Scientist: The nanobody covers a patch of helices and neighbouring loops on bacterial 5-carboxymethyl-2-hydroxymuconate delta-isomerase.

The target sequence is: MPHVMVEYTDNLSSHTDIQSLLHKLGQVLVGLGDTYPVGGIRVRAHKVTEYRIADGKADDAFVHTTLKIGKGRSEEAKQATCEKLFDVMKEHFASIYEEKYLALSLELVEFQHKTYKHNNIHSRFR

The starting nanobody is: QVQLQESGGGLVQAGGSLRLSCAASGSIIRRYAMGWYRQAPGKEREFVAGINGRRKTKYADSVKGRFTISRDNDTVYLQMNSLKPEDTAVYYCAARSLTTTDWNKAIAYWGQGTQVTVSS

Predicted structure:
């Protein structure tokens, strides 16, 4: 089950459409449906209201995305997924990046242990 | 609710100087690209100067070399030197969204305006 978790600083909230970002990130995984079952895709954002960046002296911002997936995919598939997700982030925030100090980052994490699942969303795609 | 409040306007002789200030509540100055606009009687509002969150500045050609925009966390300033009668206008502070780099678009908040009058 692919989880995409976006953390972003609240000083971005009035300058960007977060729902549009979540849609575009989700569409990357939908387009890779052979690798990521559609019924397992979950994309979400967390607004960060309490933060300090660098030395705390400027109105800096960050967006950090975590892709969390099960083990077993090739390194090539994982890298391709991360590159596509990160390209979406760079494009989405391009104007803000020119106008504000902004850190963009993405990491991949794999589930280390067995997951427990009960998900009937899959039946919508059979 | 966001409110921008200009101050520092007034009457000044040609060749003189004024310093405008714009303050806001809620960290707006810090979080937005900030600009000054002006409207003379019978004319459309025009861009004067802007400063973004990376302190990059832009000026209208008519004020380059005479006006300087600057900012701190909660205040934006317009230093106006070598003032001319043509600079007479109501000056507005404005907050531009960071969704664009175009100073003619995406103004999220306007101030009330402060009158600047430059006499001969």
């Amino acid at each position: 089950m692919p989880h995409v978790m976006v953390e972003y600083t609240d000083n971005l909230s009035s300058h960007t459409d977060i729902q549009s970002l979540l849609h575009k990130l989700g569409q990357v995984l939908v387009g890779l449906g052979d690798t990521y079952p559609v019924g397992g895709i979950r994309v979400r954002a967390h607004k960060v209201t309490e933060y300090r960046i660098a030395d705390g002296k400027a109105d800096d911002a960050f967006v950090h995305t975590t892709l969390k997936i099960g083990k077993g995919r090739s390194e090539e598939a994982k890298q391709a997924t991360c590159e596509k997700l990160f390209d979406v982030m760079k494009e989405h925030f391009a104007s803000i990046y020119e106008e504000k100090y902004l850190a963009l980052s993405l990491e991949l994490v794999e589930f280390q242990h067995k997951t427990y699942k009960h998900n009937n969303i899959h039946s919508r795609f059979r | 609710q966001v409110q921008l409040q200009e101050s520092g306007g007034g009457l000044v002789q040609a060749g003189g100087s004024l310093r405008l200030s714009c303050a806001a509540s809620g960290s707006i100055i810090r979080r937005y690209a900030m600009g000054w606009y002006r409207q003379a009687p019978g004319k459309e509002r025009e861009f004067v100067a802007g400063i973004n969150g990376r302190r990059k500045t832009k000026y209208a050609d008519s004020v380059k070399g005479r006006f300087t925009i600057s900012r701190d966390n909660d205040t934006v300033y317009l230093q106006m030197n070598s003032l001319k009668p043509e600079d007479t206008a109501v000056y507005y502070c404005a907050a531009r969204s960071l969704t664009t780099t175009d100073w003619n678009k995406a103004i999220a908040y306007w101030g009330q305006g402060t009158q600047v009058t430059v006499s001969s």

With residues numbered sequentially along each chain, how do the two meet?

Colleague: The binder's CDR1 loop lies against target Asn11, Ser14, His15 and Asp59. CDR2 covers target Glu99, Lys100 and Tyr101, while CDR3 spans His15, Ser95 and Glu99. All structures and outcomes here come from computation, not experiment.

Scientist: Does R96K/T99A, in CDR3, make the nanobody bind better?

Colleague: Yes, predicted binding goes up, and this becomes the working design. Lysine preserves arginine's salt bridge to target Glu99. Alanine gives up threonine's packing against target His15 but keeps the backbone hydrogen bond to Ser95. Binder Leu98 also gains a main-chain hydrogen bond with target Ile96. Smaller side chains may let the loop settle, though neither replacement can be credited alone.

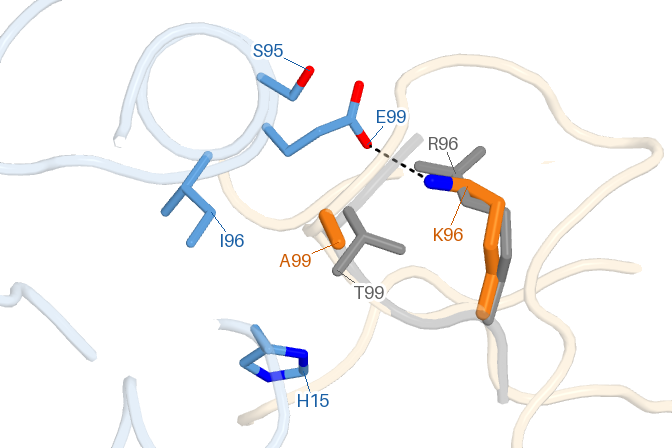
R96K/T99A near target His15, Ser95, Ile96 and Glu99, with old side chains gray, new ones orange and target residues blue. Throughout, dashed lines are the polar contacts of just the one model drawn; only those that persist from model to model count as bonds in the text.

Scientist: Does L98V, in the same loop, make the association less stable?

Colleague: No, modelled stability is about the same, so leucine stays. Valine still touches target His15, Glu99 and Lys100. It trades the main-chain bond with target Ile96 for packing there, and binder Ser97 gains a hydrogen bond to target His15. These changes plausibly cancel.

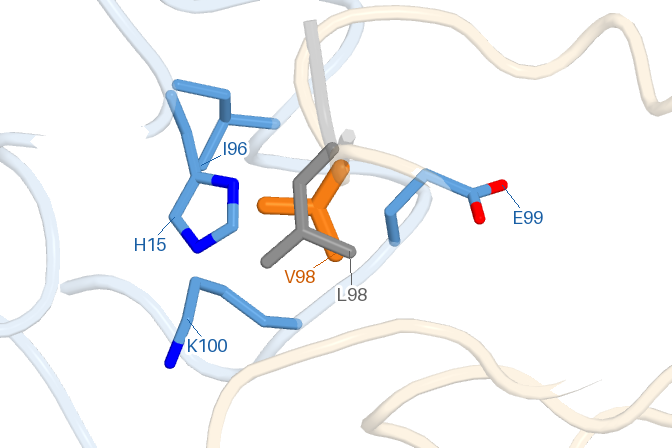
L98V with target His15, Ile96, Glu99 and Lys100.

Scientist: Is the effect of G53L, in CDR2, on affinity positive, negative or null?

Colleague: Positive in the prediction, and it joins the working design. Leucine keeps glycine's main-chain bond with target Glu99 and adds packing against Lys100, whose long hydrocarbon stem can suit a nonpolar neighbour. Elsewhere, binder Arg31 forms a salt bridge with target Asp59, binder Asn52 hydrogen-bonds to target Glu99, and binder Leu98 rests against target Ile96.

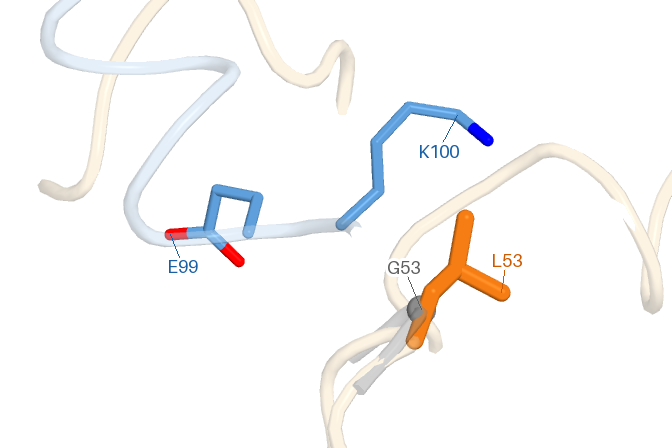
G53L with target Glu99 and Lys100.

Scientist: How would you rate A33I, in CDR1, for affinity?

Colleague: Strongly negative, by the prediction. Alanine only grazes target Glu99, whereas isoleucine presses against it. Binder Lys96 loses its salt bridge, and binder Leu98 loses its bond to target Ile96 and its packing on Glu99. The extra bulk seems to crowd out better contacts.

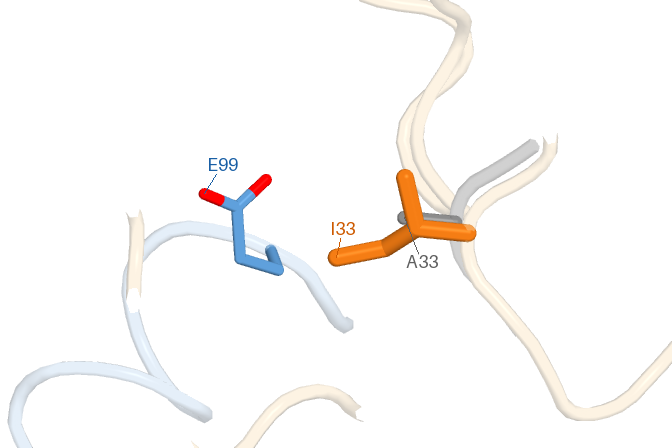
A33I beside target Glu99.

Scientist: Does S97N/A108D, in CDR3, improve binding?

Colleague: Yes, computed binding improves, and both replacements carry forward. Serine only brushes target Ser14 and His15, while asparagine's longer amide side chain can reach further, and it hydrogen-bonds to the Ser14 backbone. Binder position 108 has no lasting target contact before or after. The new bond is a plausible cause, but the pair doesn't isolate it.

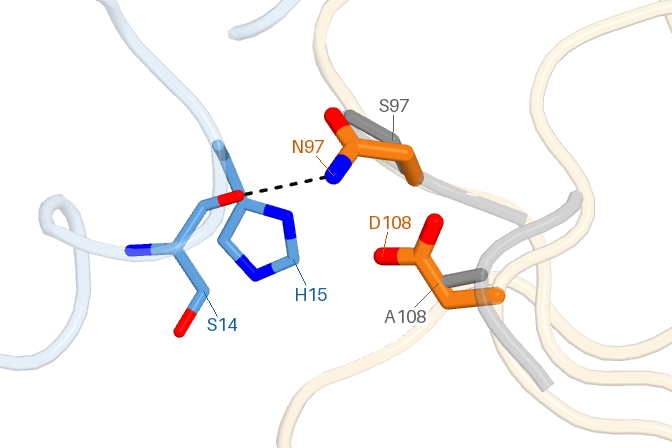
S97N/A108D with target Ser14 and His15.

Scientist: Does Y32F, in CDR1, destabilize the association?

Colleague: Yes, it is predicted to be less stable. Both rings lie against target His15, but binder Asn52 loses its hydrogen bond to target Glu99. Tyrosine's hydroxyl may help indirectly, though the contacts don't show how.

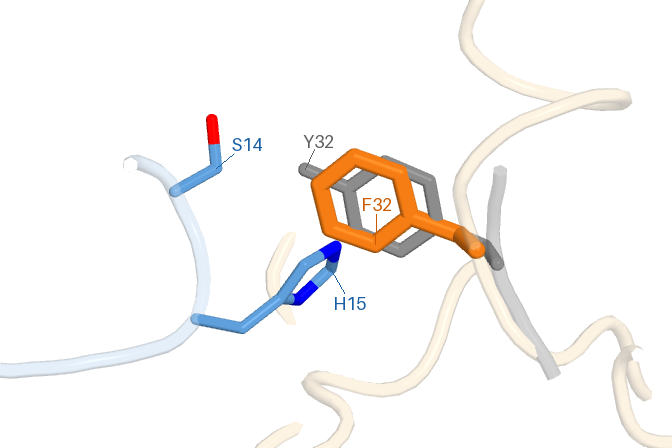
Y32F with target Ser14 and His15.

Scientist: Is Y32S/N52R, across CDR1 and CDR2, positive, negative or null for affinity?

Colleague: Strongly negative, as computed. No reliable bound arrangement emerges, so the new contacts are unknown. Serine lacks the ring that meets target His15, and arginine may be too long for the spot where asparagine bonds to target Glu99 and the Glu98 backbone.

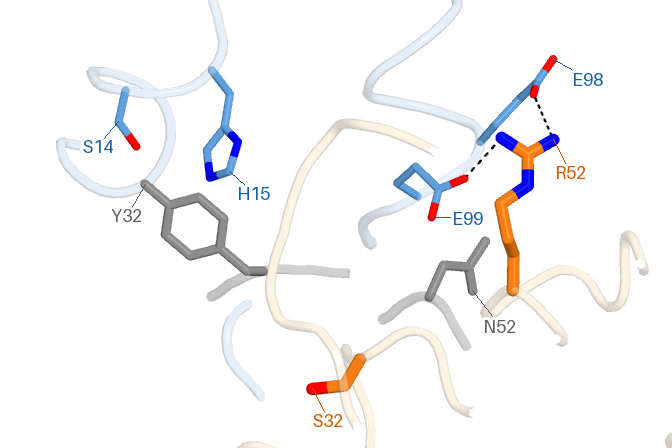
Y32S/N52R with target Ser14, His15, Glu98 and Glu99.

Scientist: What rating does Y32F/N97S get?

Colleague: Negative for predicted affinity. Phenylalanine again keeps the contact with target His15, but serine drops the bond to Ser14, and binder Thr101 comes away from target Ser95. Since Y32F is unfavorable alone, serine's share is unclear.

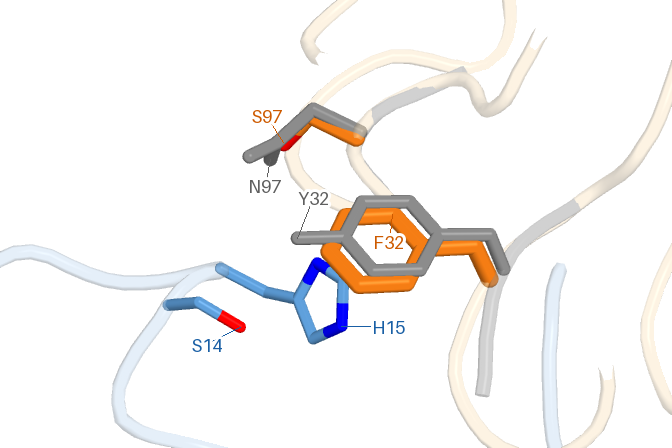
Y32F/N97S with target Ser14 and His15.

Scientist: Does N52D/L53I, in CDR2, make binding better?

Colleague: No, predicted binding is far worse, and the nanobody cannot be placed with confidence. Aspartate would put a negative charge where asparagine bonds to target Glu98 and Glu99, so repulsion is plausible. Isoleucine's branching near the backbone might also disturb the fit that leucine has against target Lys100.

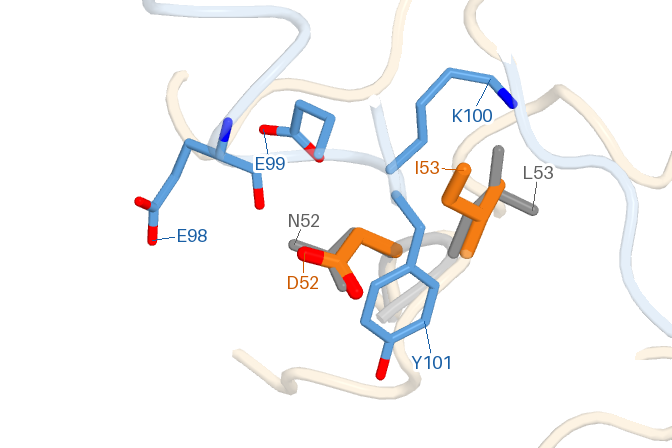
N52D/L53I laid onto the earlier design's pose, with target Glu98, Glu99, Lys100 and Tyr101.

Scientist: Does T101N, in CDR3, make the complex less stable?

Colleague: Yes, modelled stability falls. Threonine nestles against target Ser95, Glu98 and Glu99. Asparagine keeps only the Ser95 packing, adding hydrogen bonds to that residue's backbone and to target Glu99. Meanwhile binder Asn52 loses its own bond to that glutamate, so the new bonds apparently don't repay what is lost.

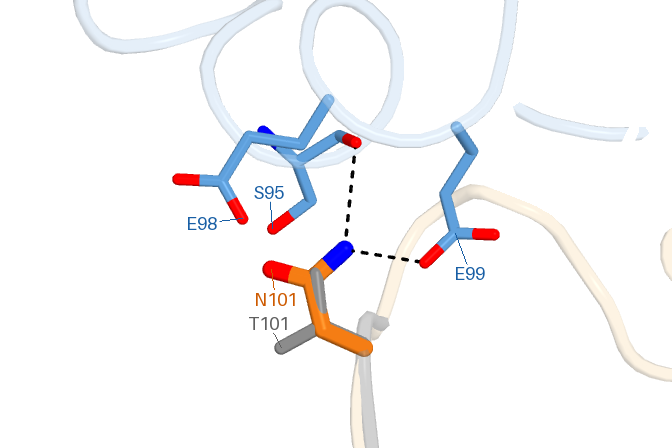
T101N with target Ser95, Glu98 and Glu99.

Scientist: Is the effect of A33D/L53M, in CDR1 and CDR2, positive, negative or null?

Colleague: Strongly negative for expected affinity, with no trustworthy bound structure. Aspartate would bring bulk and like charge to alanine's place beside target Glu99. Methionine also replaces the leucine resting on target Lys100, so either could contribute.

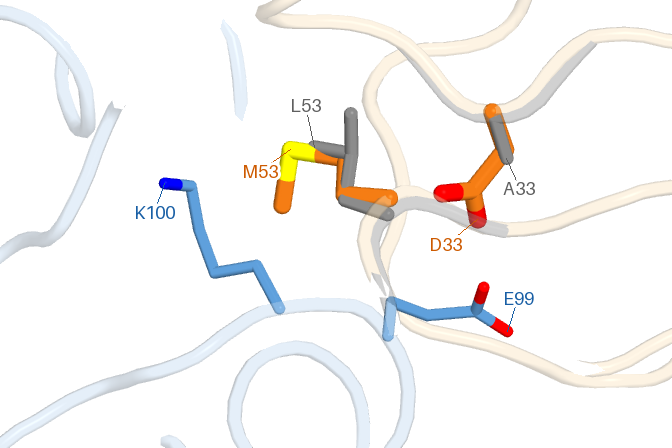
A33D/L53M laid onto the earlier design's pose, with target Glu99 and Lys100.

Scientist: How do you rate Y32R/A99G, in CDR1 and CDR3?

Colleague: Strongly negative for predicted affinity. Yet arginine still touches target His15, and glycine keeps the backbone bond to Ser95, so the contacts don't explain it. Losing an aromatic ring or loosening the loop with glycine might matter.

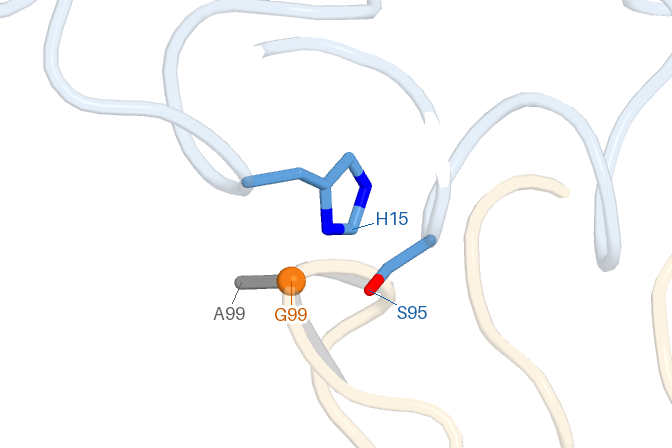
A99G with target His15 and Ser95.

Scientist: Does K96H/L98A, in CDR3, help binding?

Colleague: No, computed binding is much worse, and the binder's placement is uncertain. Histidine is shorter than lysine and mostly neutral, so it probably cannot keep the salt bridge to target Glu99. Alanine removes most of the side chain lying against target His15, Glu99 and Lys100.

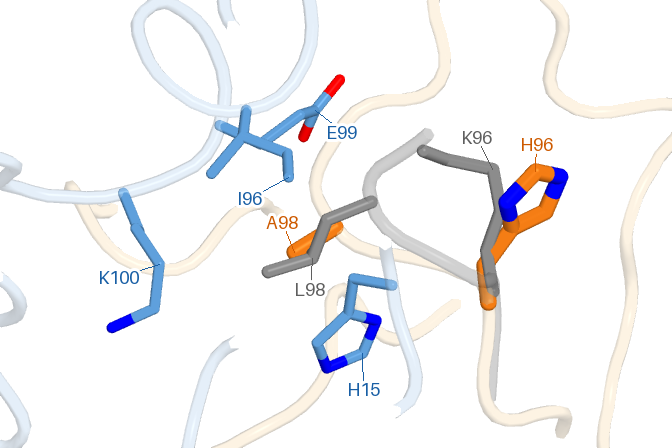
K96H/L98A laid onto the earlier design's pose, with target His15, Ile96, Glu99 and Lys100.

Scientist: Does K96R/N97S, restoring two starting residues, weaken the association?

Colleague: Yes, the prediction is a weaker association. Arginine keeps the salt bridge to target Glu99, while serine loses the bond to the Ser14 backbone. That fits a useful role for binder Asn97, although arginine's larger head could also contribute.

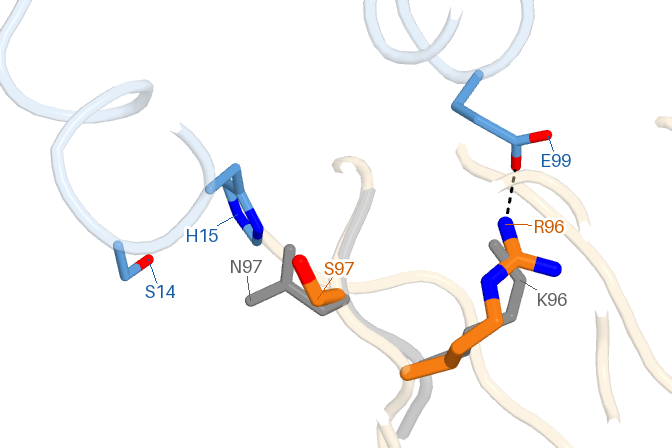
K96R/N97S with target Ser14, His15 and Glu99.

Scientist: Is L53I/L98I, in CDR2 and CDR3, positive, negative or null?

Colleague: Strongly negative for modelled affinity. Both isoleucines keep the leucines' contacts, and binder Ile98 even adds packing against target Ile96. Binder Asn52 loses its hydrogen bond to target Glu99, perhaps because the altered branching shifts the loops, but that hardly explains so large a drop.

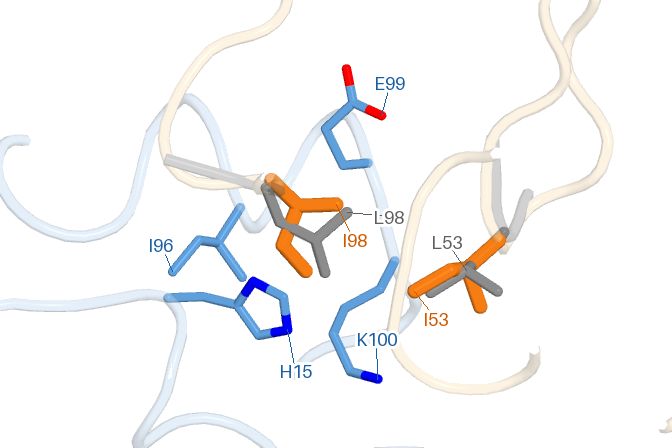
L53I/L98I with target His15, Ile96, Glu99 and Lys100.

Scientist: What is your rating for Y32F/L98R, in CDR1 and CDR3?

Colleague: Strongly negative for predicted affinity, with no dependable picture of the complex. It fares worse than Y32F alone, which suggests arginine adds harm. It would put a long, positively charged side chain where leucine fits among target His15, Glu99 and the likewise positive Lys100.

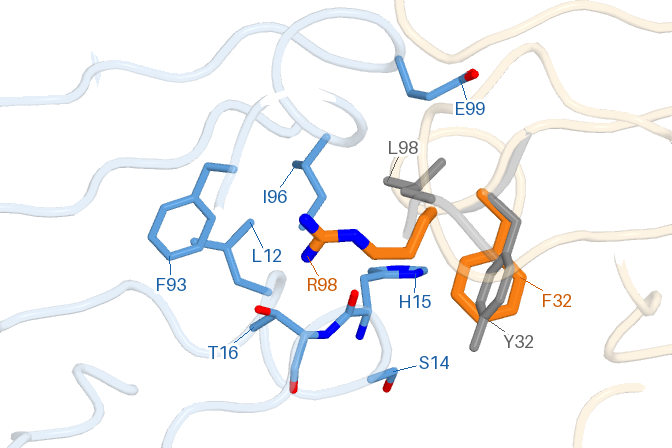
Y32F/L98R laid onto the earlier design's pose, with target Leu12, Ser14, His15, Thr16, Phe93, Ile96 and Glu99.

Scientist: Which design is best overall?

Colleague: The one carrying G53L/R96K/S97N/T99A/A108D. It is predicted to bind far better than the start, with a confidently modelled interface.

Its sequence is: QVQLQESGGGLVQAGGSLRLSCAASGSIIRRYAMGWYRQAPGKEREFVAGINLRRKTKYADSVKGRFTISRDNDTVYLQMNSLKPEDTAVYYCAAKNLATTDWNKAIDYWGQGTQVTVSS

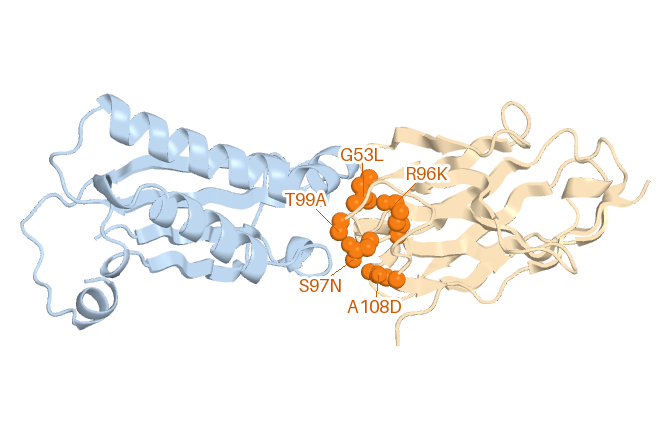
The whole final complex, with the target pale blue, the binder pale orange and side chains that differ from the start as orange spheres.

Scientist: So what does this target want from a binder?

Colleague: The predictions favor surrounding target Glu99 with a positive charge from binder Lys96, a neutral amide from Asn52 and compact packing from Thr101. They favor leucine at binder position 53 against target Lys100, and a nonpolar side chain at 98, where valine does about as well as leucine. On the other side of the patch, they favor binder Tyr32 against target His15 and probably binder Asn97 reaching the target's Ser14 backbone. Binder Arg30, Arg31 and Arg54 also make contacts, but no replacement tests them.

The predictions disfavor bulk at binder position 33 and loss of the hydroxyl at 32. Less certainly, because the evidence comes from paired replacements, they disfavor acids at binder positions 33 and 52, arginine or alanine at 98, and isoleucine at 53. Above all, they favor adding contacts that leave the network around target Glu99 intact.